# Designing a minibinder against a B3 domain-containing protein

An arginine sits second in an Arg-Arg-Lys-Arg run near the start of this target, a B3 domain-containing protein from Aristolochia fimbriata. Its positively charged loop leads into a helix with a hydrophobic face. The starting minibinder, 63 residues forming two helices and a tail, met the loop with acidic side chains and the helix with mostly nonpolar ones.

Target sequence: MEGEYPKCCRRKRSSVLVDLMEFLEAKRLKQEEEEPKLPKRRPDADLLEALTRSSDEDFTEPQWLGSKKMTKTDVDPHHHRRFFIPRTAIQRLKPHLRASEKSETEPLDAPGISVSVVDPSGTRRELKLKRWSSLNQWALIKGWQPLVEEDHLGIWAYRHGPHRQLALLLQRIHP

Starting binder: SKEEQVERMKQMMLAILNREYKGYKEDIKTAGGAELKYLKSERDRVSKAILQVKNGDFTEDDL

Here is the predicted structure of the unmutated complex.
């Protein structure tokens, strides 16, 4: 630690800062290691068939948003409060949002928008996409059902129905 | 809840990082030579860490 500083420097790193920077660096390196392993994907044919059966109306080609490594909370069968969507997936989603959808999601106090979500079993649910916290966290809420025993999910966006409602497709993927 | 614990962790990390960032900024005002180069490098490292905490995906696994 002391060998990292020029001898003439009057400011030394505090031990708290050193520990925090090491934690953040380790987290960053782990994320970079995992990110290249998760390929851009088209949805599985079986899930596309389930999507077709679960909708009476046309849908657009699903667009890949990214992947998520599931957390202990995400797979907890008793946790129905929310599902956090990765920041990179949200950044890829934003260009596809309508002006009205942006106005209902981007402000911290905005109510969110209704979205249709198809889970890996092919079950369709109506959830709400909302900004969760001031630290730019976004979530699916209002009826989230835990996806027990999932390890990695792919996330796609599409539009369906005559009003082109925003929809998400969640599918198990293997890195 | 675990969500509240993660949010508190992120807020604590930001409080530490912002304090250190301000300290480096103040010391830079009166530094020169090798010390100045070092302090600017450290300020920039801390600035990147602030962005990582603000924009990163943190979970209960990080607690």
């Amino acid at each position: 630690m002391e060998g990292e500083y020029p001898k003439c420097c009057r400011r030394k790193r505090s031990s708290v800062l050193v520990d925090l920077m090491e934690f953040l660096e380790a987290k960053r390196l782990k994320q970079e290691e995992e990110e290249p392993k998760l390929p851009k994907r088209r949805p599985d044919a079986d899930l596309l068939e389930a999507l077709t059966r679960s909708s009476d109306e046309d849908f657009t080609e699903p667009q890949w948003l990214g992947s998520k490594k599931m957390t202990k909370t995400d797979v907890d069968p008793h946790h129905h409060r929310r599902f956090f969507i990765p920041r990179t997936a949200i950044q890829r989603l934003k260009p596809h949002l309508r002006a009205s959808e942006k106005s209902e999601t981007e402000p911290l106090d905005a109510p969110g928008i209704s979205v249709s979500v198809v889970d890996p079993s092919g079950t369709r649910r109506e959830l709400k996409l909302k900004r969760w916290s001031s630290l730019n966290q976004w979530a699916l809420i209002k009826g989230w059902q835990p996806l027990v025993e999932e390890d990695h999910l792919g996330i796609w966006a599409y539009r369906h129905g005559p009003h082109r409602q925003l929809a998400l497709l969640l599918q198990r993927i293997h890195p | 809840s675990k969500e509240e614990q993660v949010e508190r962790m992120k807020q604590m990390m930001l409080a530490i990082l912002n304090r250190e960032y301000k300290g480096y900024k103040e010391d830079i005002k009166t530094a020169g030579g090798a010390e100045l180069k070092y302090l600017k490098s450290e300020r920039d490292r801390v600035s990147k860490a602030i962005l990582q905490v603000k924009n990163g995906d943190f979970t209960e696994d990080d607690l």

All structures and binding outcomes here were computed from modelled interfaces, and none was measured. Each variant was compared with the working design, the best one up to that point.

## The arginine-rich loop

E20N/G56N was a predicted setback. The binder's Glu20 had formed a salt bridge with the target's Arg11 and rested against its Leu17, while Gly56 had no regular partner. Asparagine cannot supply that charge, but the variant could not be placed reliably, and neither substitution could be singled out.

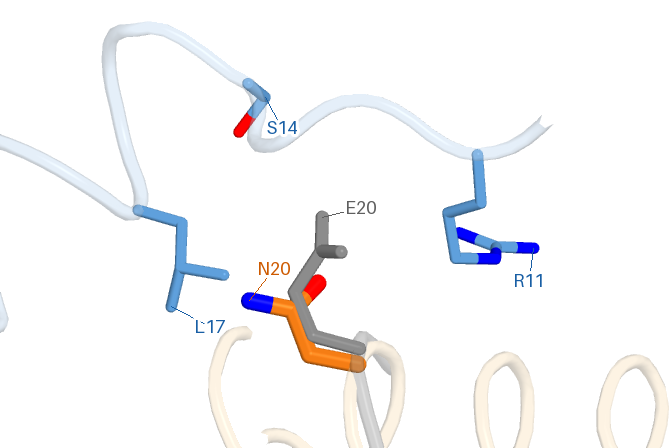
E20N near the target's Arg11, Ser14 and Leu17, with the variant laid onto the earlier pose, the old side chain gray, the new one orange and target residues blue. Throughout, dashed lines are the polar contacts of just the one model drawn; the discussion ignores those that don't recur across predictions.

With E3R/E20V/L39I, the binder was predicted to hold the target about as firmly. Val20 kept the target's Leu17 but gave up the Arg11 salt bridge. Position 3 lost the target's His79, Arg82 and Phe84, and position 39 its Cys9 and Arg11. The binder resettled, suggesting that Glu20's charge was dispensable, at least in this combination. The starting design stayed.

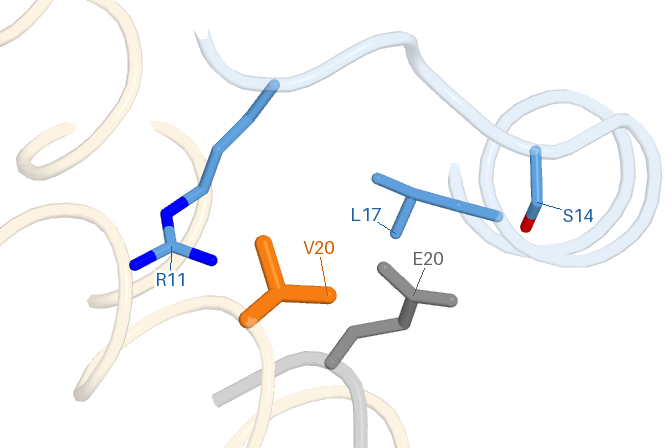
E20V beside the target's Arg11, Ser14 and Leu17.

Against the target, T30E made for an essentially unchanged binder in the prediction and was not kept. Thr30 had hydrogen-bonded to the target's Arg10, which the longer glutamate only grazed. An acid placed near an arginine does not necessarily pair with it.

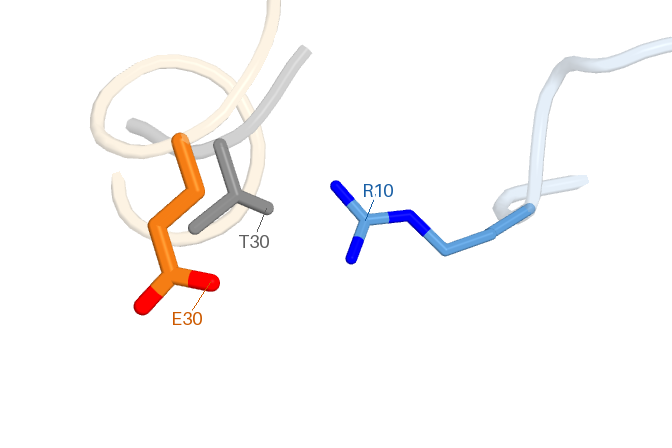
T30E beside the target's Arg10.

## The first helix and its neighbours

L14F was a predicted improvement and became the working design. Like the leucine before it, Phe14 lay against the target's Leu135. The binder's Gln11 now touched Leu135 too, Lys10 hydrogen-bonded to that residue's backbone, and Glu7 reached the target's Ser133. The larger ring may have seated this stretch of helix more snugly.

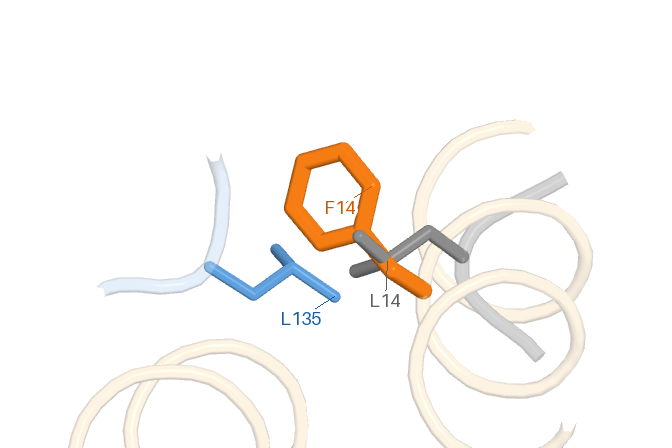
L14F beside the target's Leu135.

With E7Q/D27E/D62T, the modelled binder held the target far less firmly. Glu7 had hydrogen-bonded to the target's Ser133, while Asp27 and Asp62 had formed salt bridges with its Arg11 and Lys27, respectively. Two charges were removed and a third was moved outward, but no dependable structure emerged to show which mattered.

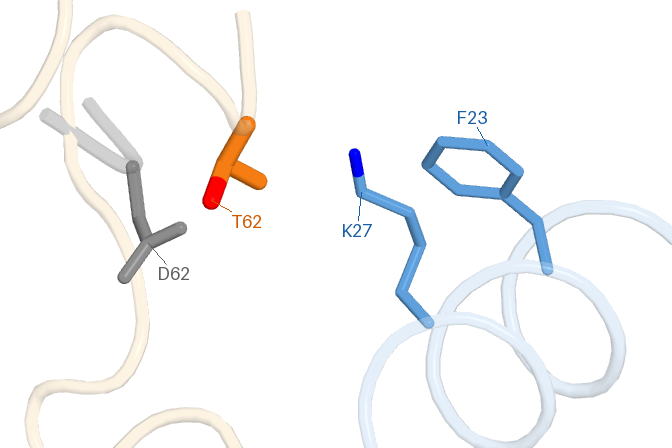
D62T beside the target's Phe23 and Lys27.

A31D made for a worse predicted binder. Ala31, in the turn between the binder's helices, had brushed the target's Arg10, and aspartate found no lasting partner. So small a contact change does not explain the decline.

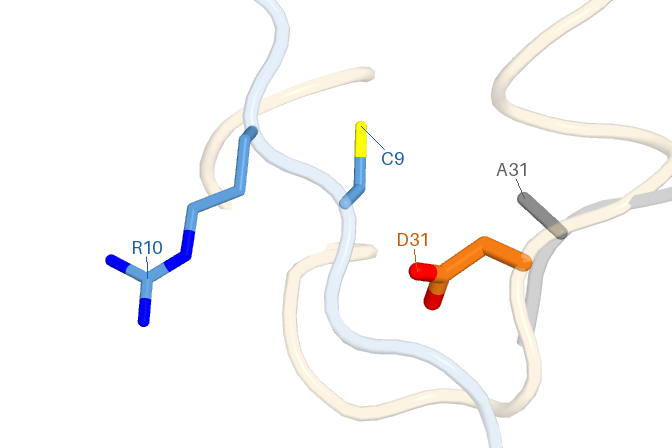
A31D near the target's Cys9 and Arg10.

E35Q was a large predicted setback. Glu35, early in the second helix, had lain against the target's Cys9 and hydrogen-bonded to the backbone of its Arg10. The variant had no reliable placement. Glutamine is nearly the same size, so the negative charge probably mattered beside this basic loop.

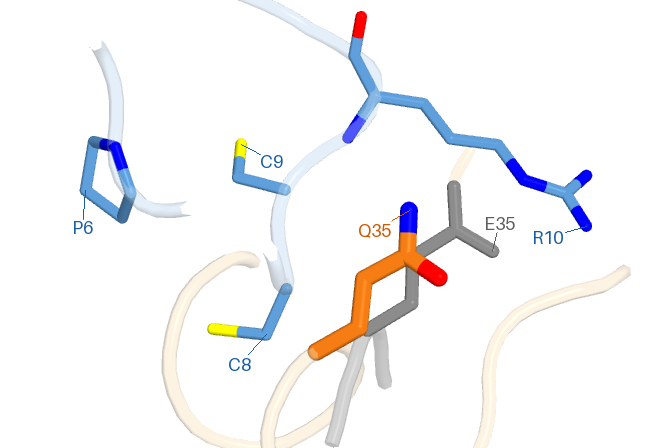
E35Q among the target's Pro6, Cys8, Cys9 and Arg10.

With M13I/A34K/K54E, the binder's predicted hold was far weaker. Met13 had nestled against the target's Leu20 and Phe23, Ala34 had skimmed its Pro6, and the backbone of Lys54 had hydrogen-bonded to its Arg87. Branched isoleucine may fit that hydrophobic face less well than flexible methionine, but with three substitutions and no trustworthy structure, this remained a guess.

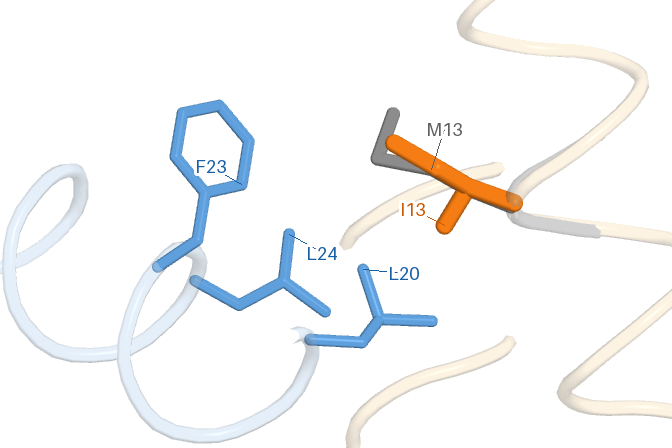
M13I near the target's Leu20, Phe23 and Leu24, with the variant laid onto the earlier pose.

Against the target, D27L made for a far worse binder in the model, with no settled binding position. Asp27 had formed a salt bridge with the target's Arg11, which leucine cannot do. Charge was the likely loss, although the earlier variant containing D27E left open whether any acid would serve.

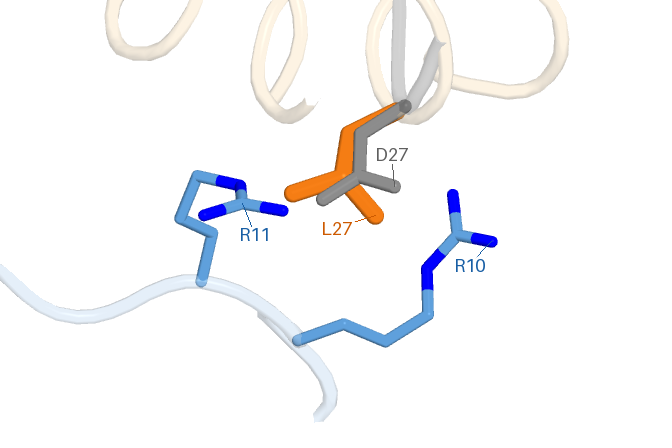
D27L near the target's Arg10 and Arg11, with the variant laid onto the earlier pose.

E7Q alone was a large predicted setback. Glu7 had touched and hydrogen-bonded to the target's Ser133, and the variant could not be docked convincingly. Glutamine can also hydrogen-bond, so that contact hardly explains the size of the drop. This substitution could by itself have accounted for the result of E7Q/D27E/D62T.

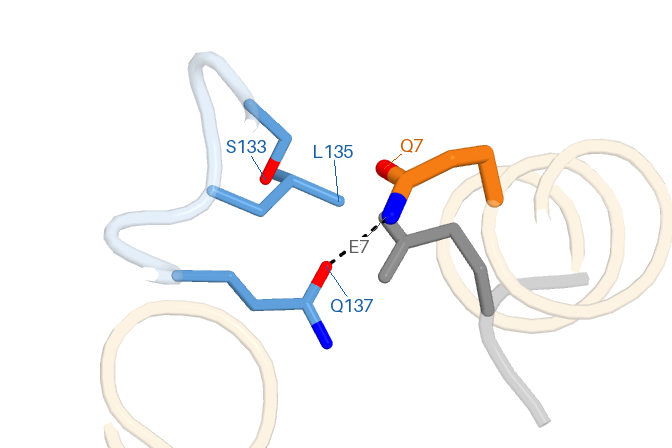
E7Q near the target's Ser133, Leu135 and Gln137.

## The tail and the second helix

With Q11N/F58I/E60Q, the binder was predicted to hold the target much less firmly. Gln11 had hydrogen-bonded to the target's Ser134 and touched its Leu135. In the tail, Phe58 had covered the target's Leu24 and Lys27, while Glu60 had met its Thr71 and Thr73. Shorter reach, a missing ring or lost charge could each have contributed, and the modelled complex was too uncertain to separate them.

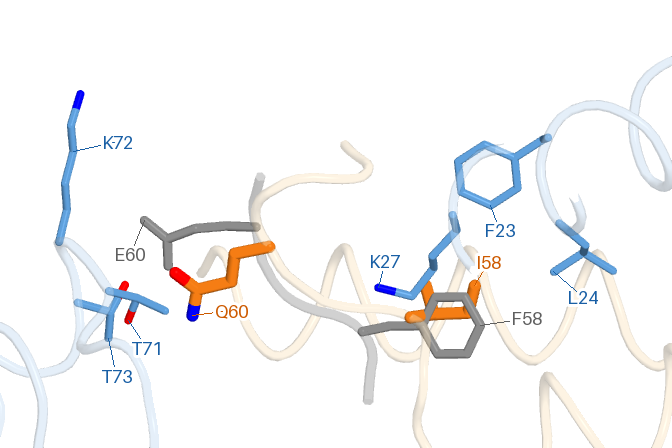
F58I and E60Q near the target's Phe23, Leu24, Lys27 and Thr73, with the variant laid onto the earlier pose.

E3D/Q52N/N55D made for a far worse predicted binder, again without a credible placement. Glu3 had formed a salt bridge with the target's Arg82 and a hydrogen bond with its His79. Gln52 had bonded to the backbone of the target's Leu24, while Asn55 made only glancing contacts. Shortening residues 3 and 52 may have put their partners out of reach, though the earlier E3R variant had tolerated losing Glu3's contacts.

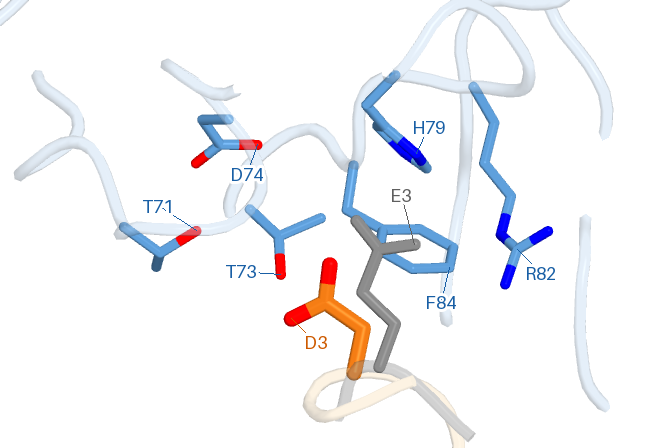
E3D near the target's Asp74, His79, Arg82 and Phe84, with the variant laid onto the earlier pose.

R45M/K48Y was a predicted improvement, and both substitutions joined the working design. Arg45 had touched the target's Met21 but sat close to its Arg13, positive against positive. Met45 removed that pairing, kept Met21 and added the target's Trp132. Lys48 had lacked a partner, whereas Tyr48 lay against the target's Thr73, His79 and Phe84.

The binder also moved. Its Leu51 reached the target's His78 and His79, and its Lys54 paired with the target's Asp76. Meanwhile Glu3 lost Arg82 and Phe84, and Glu7 lost its bond to Ser133. Less repulsion and more nonpolar contact plausibly both helped, but neither substitution was tested alone.

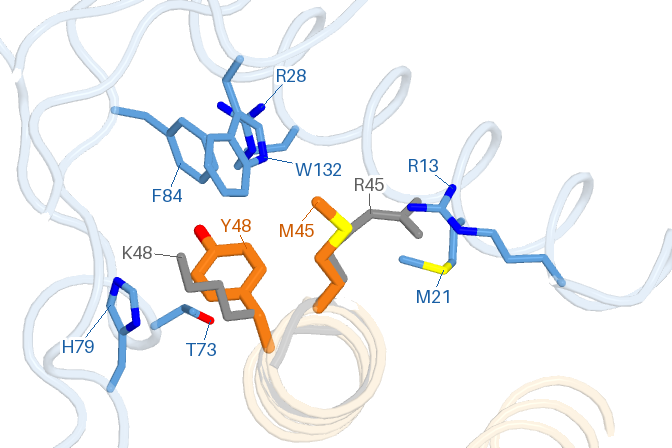
R45M and K48Y among the target's Arg13, Met21, Thr73, His79, Phe84 and Trp132, with the old binder laid onto the new pose.

## The edges of the interface

With G23Y/D62N, the computed hold on the target was far weaker. Tyr23 leaned on the target's Arg11, which glycine had hardly reached. Asp62 had lain against the target's Phe23 and formed a salt bridge with its Lys27, whereas Asn62 made a backbone hydrogen bond to its Gln137. The binder changed position, losing the contacts of its Met13 with Phe23, its Leu17 with Leu20 and its Glu35 with the Arg10 backbone. New contacts around the target's Trp132 apparently did not compensate.

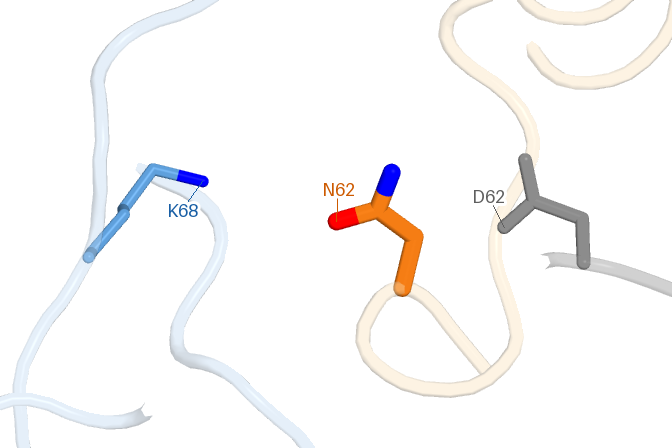
D62N near the target's Lys68, with the old binder laid onto the new pose.

Against the target, A34K made for a binder predicted to be much the same, and it was not retained. Neither alanine nor lysine kept up a contact here, which probably explains the tolerance.

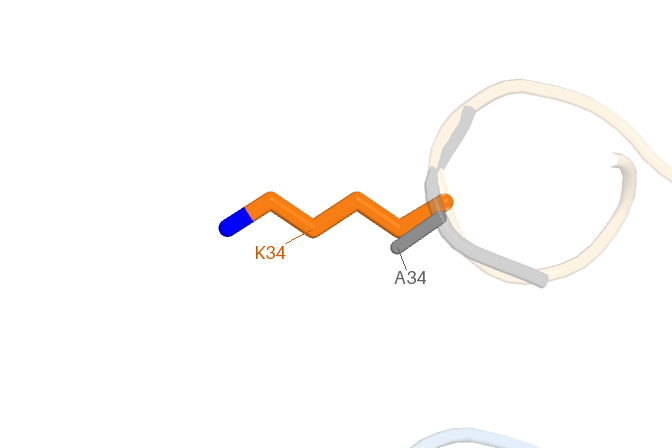
A34K, with no target residue close enough to be drawn.

D44Y was a large predicted setback. Asp44 had only skirted the target's Arg82. Tyr44 hydrogen-bonded to the backbone of the target's Pro43 and touched its Ala45 and Leu48. However, the binder's Lys54 lost its salt bridge to the target's Asp76, and its Asn55 lost hydrogen bonds to Thr73 and Asp76. The new patch seems to have cost a more useful polar network.

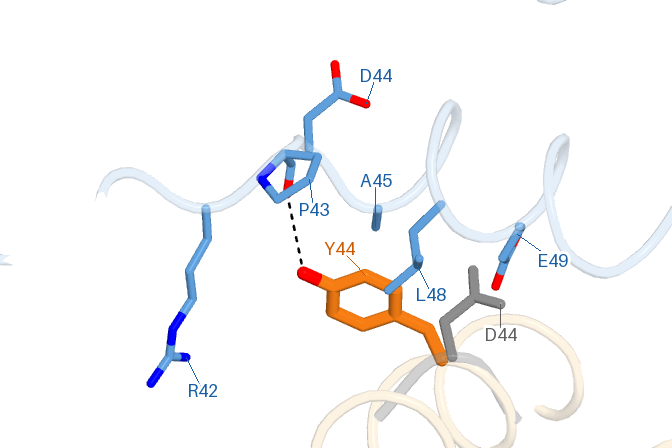
D44Y near the target's Pro43, Ala45 and Leu48, with the old binder laid onto the new pose.

With G23K/A34K/G56M, the binder was predicted to hold the target far more firmly, and all three substitutions were kept. Lys23 lay along the target's Arg11 despite their like charges, and Lys34 just brushed its Cys8. Met56 rested on the target's Lys27 and Arg28, where glycine had offered nothing. The binder's Asp27 and Thr30 gained contacts with the target's Arg10, though its Gln52 lost the bond to the Leu24 backbone.

Since A34K alone had been neutral, the glycine replacements were the likelier contributors. Both could cover the hydrocarbon stems of basic target residues, but their shares were not separated.

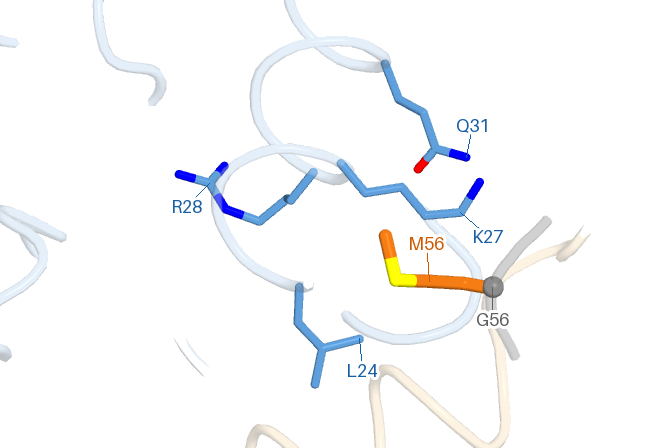
G56M near the target's Leu24, Lys27, Arg28 and Gln31.

## The whole interface

That variant was the best overall, carrying L14F/G23K/A34K/R45M/K48Y/G56M. It was predicted to bind far better than the start, with a confidently modelled interface.

Final binder: SKEEQVERMKQMMFAILNREYKKYKEDIKTAGGKELKYLKSERDMVSYAILQVKNMDFTEDDL

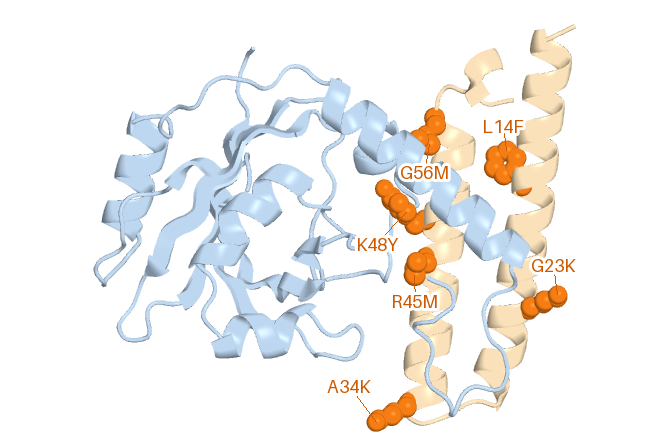
The final complex, with the target pale blue, the binder pale orange and side chains that differ from the start as orange spheres.

The predictions favored acids facing the target's Arg10, Arg11 and Arg13. The binder's Asp27 and Glu35 had the clearest support, while Glu20 appeared more negotiable and Glu42 went untested. Along the target's Leu20, Phe23 and Leu24, the models used hydrophobic side chains at binder positions 13, 16, 17, 53 and 58. Met56 and Asp62 flanked the target's Lys27.

On the second helix, the predictions favored methionine at 45 together with tyrosine at 48, meeting the target's Met21, Trp132, His79 and Phe84. Polar Lys54 and Asn55 paired with the target's Asp76. Phe14 was favored when introduced, although it was not among the final contacts.

The predictions argued against neutralizing Glu7 or Glu35, putting leucine at 27 or aspartate at 31, and placing tyrosine at 44, where new contacts came at the expense of established ones.